# Minibinder variants against a YlxP-like protein

The target was a YlxP-like protein from Bacillota.

Target sequence: MRVGILTVELFLGEAGSLKDKRRHLKSLLTRLRNRYNVSVAEVDHQGNWQRATLAVAVVSNRTAHVDESLREVVNFIAAQTALEIIGHRTEVL

Starting binder sequence: GLSPAEEDHEAFVEEVARRLSRLEGEQIVAEEFRRAGIGPRRYRLRRRLVRRKERELLEENKERLRRRFE

Nothing here was measured; every structure and every effect on binding was predicted.

## Helix 1 and its flanking contacts

In the Asp8Ala variant, the predicted interaction with the target was strengthened. The binder's Asp8 had only grazed target Glu42 and Gln46, and alanine stayed near both while also brushing Val43. Removing a negative charge beside Glu42 may have helped, as may alanine's preference for helices. This variant became the template, the best design so far and the basis for the next substitution.

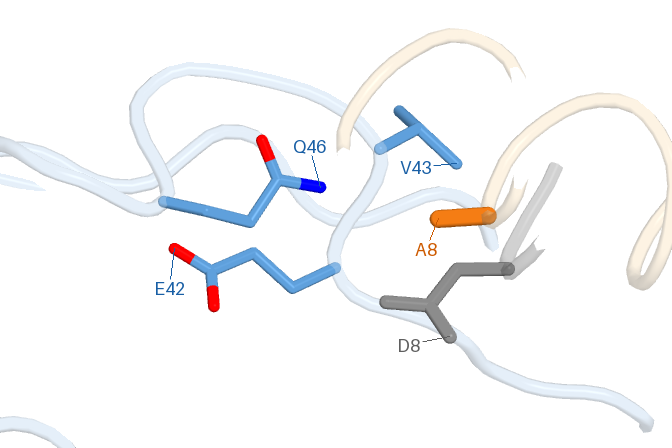
Asp8Ala beside target Glu42, Val43 and Gln46, with the old side chain in gray, the new one in orange and target residues in blue. These views use one predicted model apiece and draw its polar contacts as dashes; some don't hold up in repeat predictions, and the text doesn't count them.

The binder carrying Gln27Glu roughly matched the template in predicted binding. Gln27 had rested against target Met1, whereas glutamate only skimmed target Asn61. The binder's Leu23 also traded target Met1 for Ser60 and Asn61, so gains and losses may have balanced. The substitution was not kept.

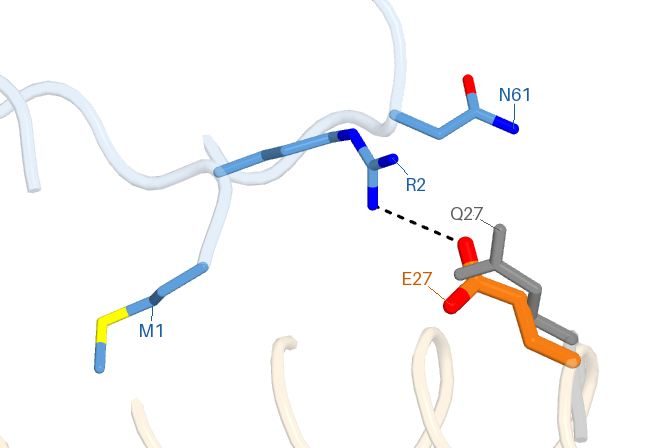
Gln27Glu with target Met1, Arg2 and Asn61.

Of the template and the Glu15Ser variant, neither was predicted to be the better binder. Serine retained the hydrogen bond to target Ser39 without glutamate's additional packing against it, which suggested that this packing mattered little. Glu15 stayed.

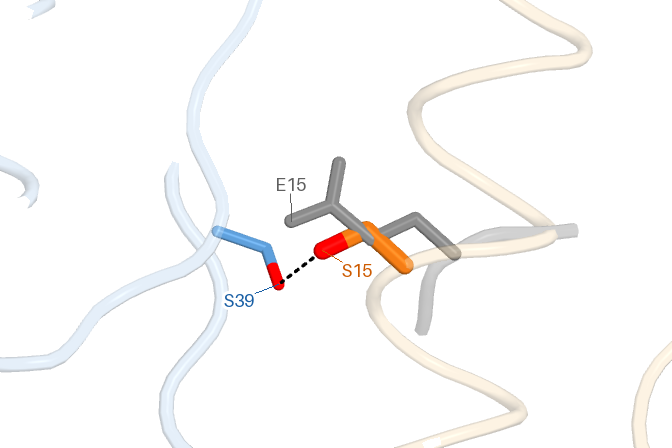
Glu15Ser next to target Ser39.

Gln27Phe was, by prediction, probably a neutral change. The ring lay against target Met1, as glutamine had done. A larger hydrophobic surface apparently added little at this edge of the site, and the template was unchanged.

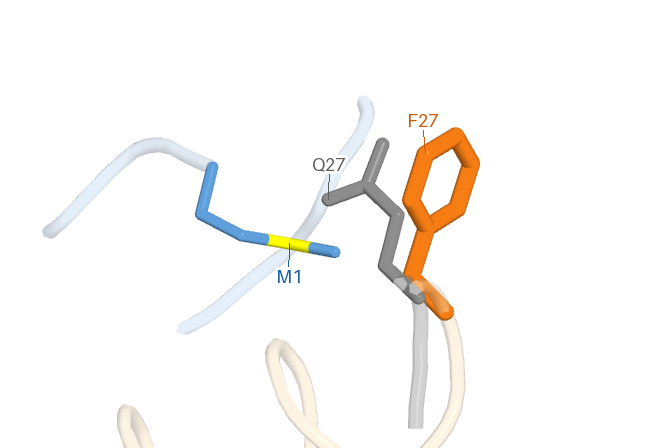
Gln27Phe next to target Met1.

## The sheet face and its bordering loops

What Phe12Tyr did was sharply reduce predicted binding. The binder's Phe12 had nestled against two target strands, contacting Ser39, Val40 and Ala41 on one and Ala55, Val56 and Ala57 on the other. The tyrosine variant could not be placed on the target with confidence. Its hydroxyl plausibly lacked room or a hydrogen-bond partner on this mostly nonpolar patch. Phe12 was retained.

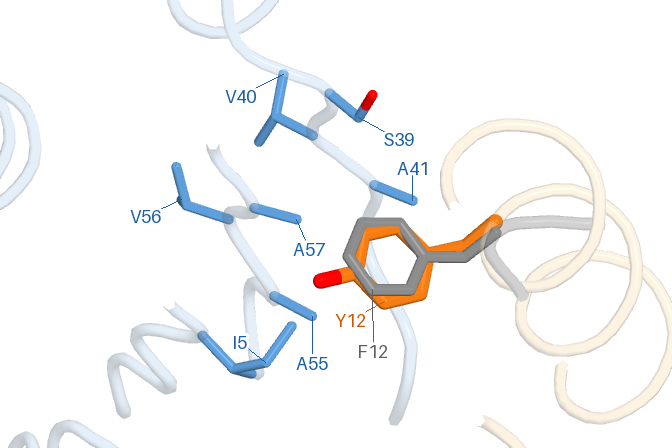
Phe12Tyr among target Ile5, Ser39 to Ala41, and Ala55 to Ala57.

In the Arg19Asp variant, the modelled interaction was essentially preserved. Arginine had formed a hydrogen bond to target Asn37 and leaned on Val59, while the shorter aspartate hardly reached Val59. Those contacts, and the positive charge, therefore seemed dispensable, but with no gain the template kept Arg19.

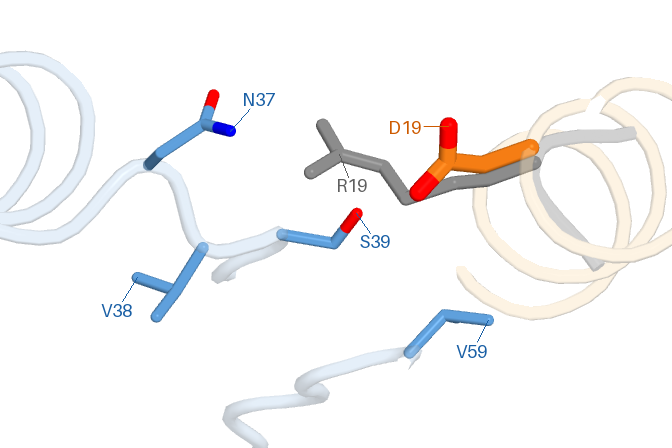
Arg19Asp with target Asn37, Val38, Ser39 and Val59.

The binder carrying Leu65Arg fell far short of the template in predicted binding. Leu65, on helix 2, had made only glancing contact with target Val3, Ile5 and Leu93, yet arginine left no reliable model of the complex. A long, charged side chain may have been costly to bury beside this hydrophobic patch, or may have disturbed the packing of the binder's own helices. It was discarded.

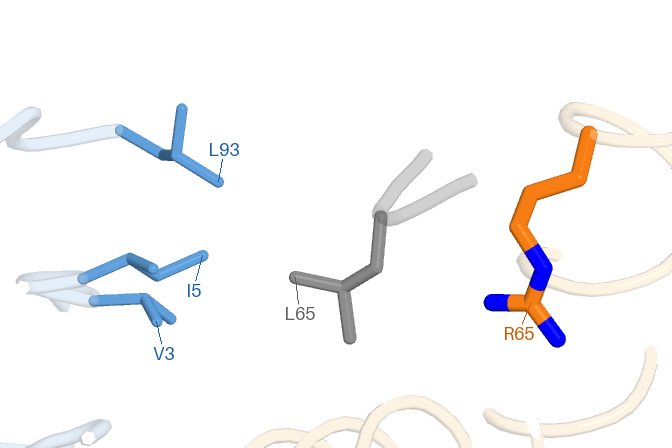
Leu65Arg overlaid on the template's pose, with target Val3, Ile5 and Leu93.

Between the template and the Ala5His variant, the predictions favored neither. Ala5, near the start of helix 1, had sat just within reach of target Val43, Asp44 and Gln46. Histidine made fuller contact with Asp44, but extra contact at this polar rim seemed to be worth little. Ala5 remained.

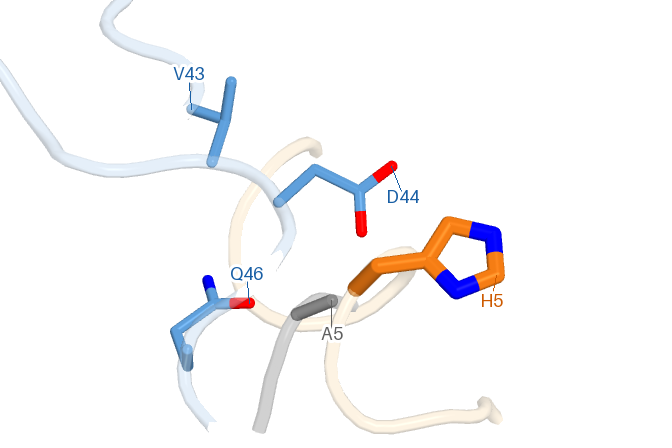
Ala5His with target Val43, Asp44 and Gln46.

Arg19Met gave what was predicted to be a worse binder and was dropped. Methionine still lay against target Val59 but lost the hydrogen bond to Asn37, and the binder's Leu20 lost its own contact with Val59. Aspartate had given up the same hydrogen bond without penalty, so disturbed packing around Val59 was the more plausible cause.

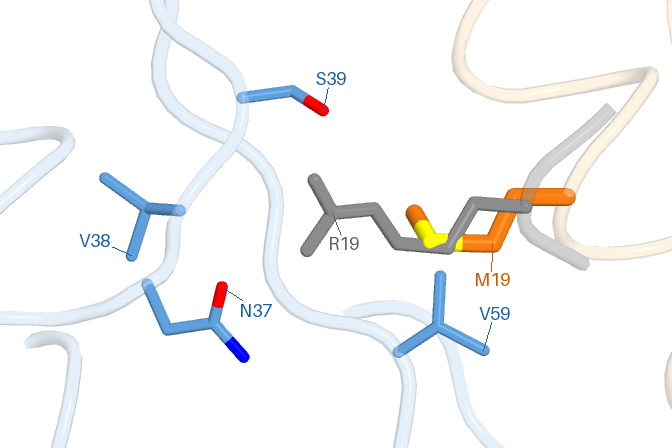
Arg19Met with target Asn37, Val38, Ser39 and Val59.

Arg68Phe left predicted binding about as it was. On helix 2, Arg68 had formed a salt bridge with target Glu91 and rested on Leu93. Phenylalanine gave up the charge pair and lay across target Ile5, Glu91 and Leu93. The exchange appeared to be an even one and was not adopted.

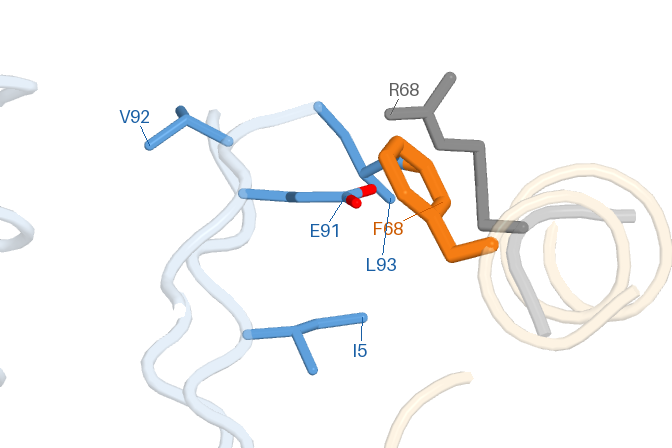
Arg68Phe with target Ile5, Glu91, Val92 and Leu93.

In the Val16Glu variant, the computed interaction was greatly weakened. The binder's Val16, one helical turn from Phe12, had sat against target Ala57, and with glutamate no dependable binding arrangement emerged. The likely problem was a carboxylate forced out of water onto a largely nonpolar surface. Val16 was kept.

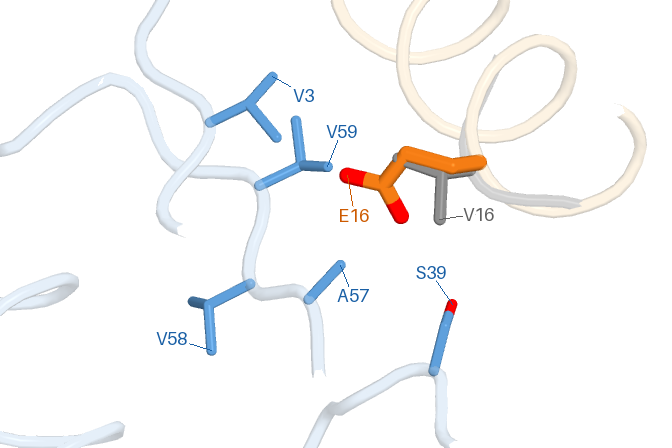
Val16Glu overlaid on the template's pose, with target Val3, Ser39 and Ala57 to Val59.

## The edges near target Val43 and Leu93

The binder carrying Ala5Thr was on a par with the template in modelled binding. In place of alanine's faint contacts, threonine pressed against target Asp44 and formed a hydrogen bond to Gln46. Hydrogen bonds at a rim compete with water, which could explain the lack of benefit. The template again kept Ala5.

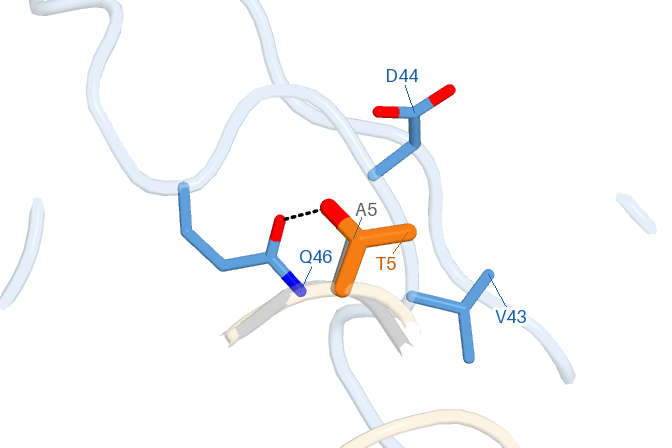
Ala5Thr with target Val43, Asp44 and Gln46.

Of the template and the Arg68Val variant, the better predicted binder was the variant. Valine lost the salt bridge and settled against target Ile5, Glu91 and Leu93. Elsewhere, the binder's His9 gained packing and a backbone hydrogen bond with target Val43, and its Phe69 reached target Ala55. Phenylalanine at position 68 had touched the same three residues without benefit, so the compact valine may have let the whole binder seat more closely. This variant, carrying Asp8Ala and Arg68Val, became the template.

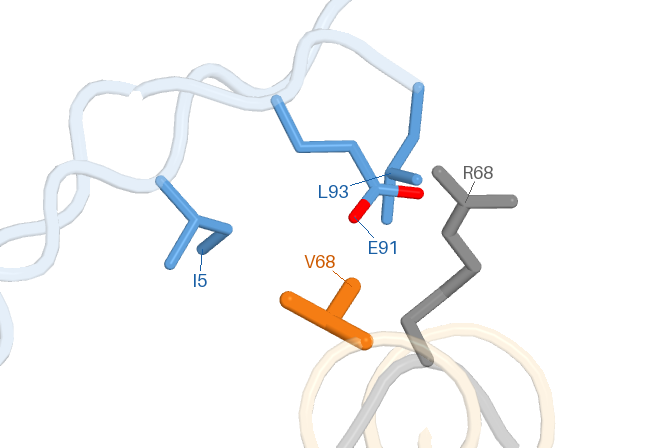
Arg68Val with target Ile5, Glu91 and Leu93.

## Helix 1 along the target strand from Ser39 to Asp44

Ala8Met registered as a loss in predicted binding. In the current template, Ala8 fitted against target Val43, whereas methionine lost that contact and only brushed Glu42 and Gln46. Since alanine had also outperformed aspartate, the position appeared to suit a small side chain. Ala8 stayed.

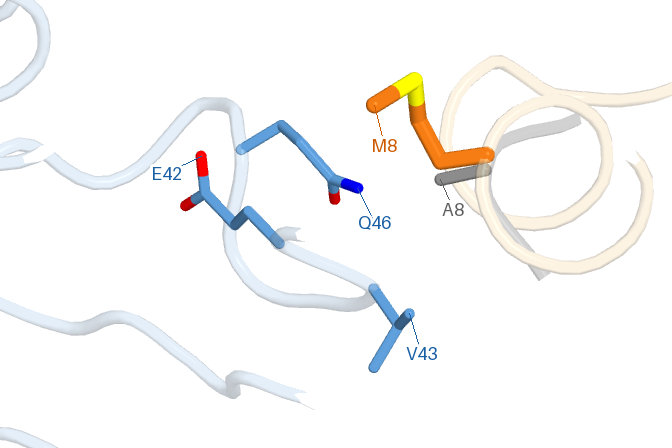
Ala8Met with target Glu42, Val43 and Gln46.

The effect of Phe12Met was to reduce expected binding. Methionine reached most of the ring's partners but missed target Ala41, and the binder's His9 lost its hydrogen bond to target Val43. A flexible hydrophobic chain probably covered this patch less completely than the flat ring, so the substitution was set aside.

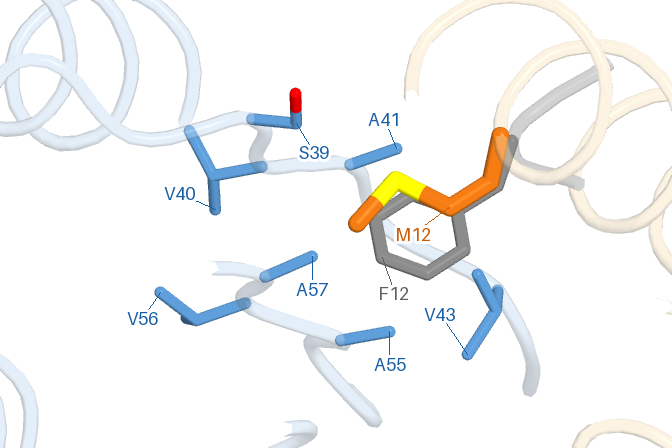
Phe12Met among target Ser39 to Ala41, Val43, and Ala55 to Ala57.

In the His9Arg variant, the predicted interaction was strengthened. Like histidine, arginine lay against target Val43 and formed a hydrogen bond to its backbone. The binder's Leu65 gained contact with target Val3 as its Leu20 lost it, and its Val68 lost contact with target Glu91. These small shifts did not clearly explain the improvement. The substitution was carried forward.

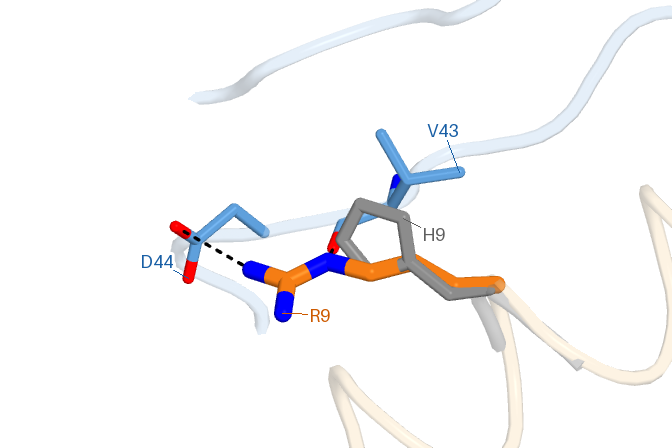
His9Arg with target Val43 and Asp44.

## The whole interface

The best design combined Asp8Ala, His9Arg and Arg68Val. It was predicted to bind far better than the starting binder, and its interface was modelled with confidence.

Final binder sequence: GLSPAEEAREAFVEEVARRLSRLEGEQIVAEEFRRAGIGPRRYRLRRRLVRRKERELLEENKERLRRVFE

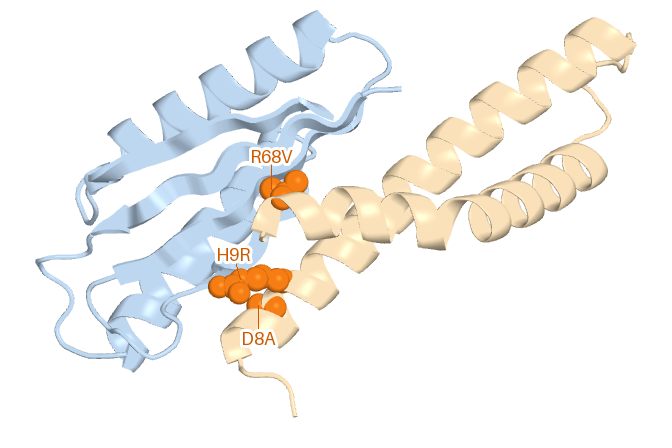
The final complex, with the target in pale blue, the binder in pale orange and the side chains from Asp8Ala, His9Arg and Arg68Val as orange spheres.

The predictions favored a binder that covered the target's strands with well-fitted nonpolar side chains. On helix 1, Phe12 and Val16 formed the center around target Ala57, and the binder's Leu20 and Leu23, which were never varied, extended the patch to target Met1 and Val59. On helix 2, Leu65 and a compact valine at position 68 covered target Ile5 and Leu93. Beside target Val43, the preferred binder residues were a small alanine at position 8 and a hydrogen-bonding arginine at position 9.

Binder positions 5, 15 and 27 tolerated the substitutions tried without predicted gain, and position 19 accepted aspartate but fared worse with methionine. The predictions also weighed against methionine at positions 8 and 12, and most heavily against adding a hydroxyl to Phe12 or placing a charged side chain at position 16 or 65.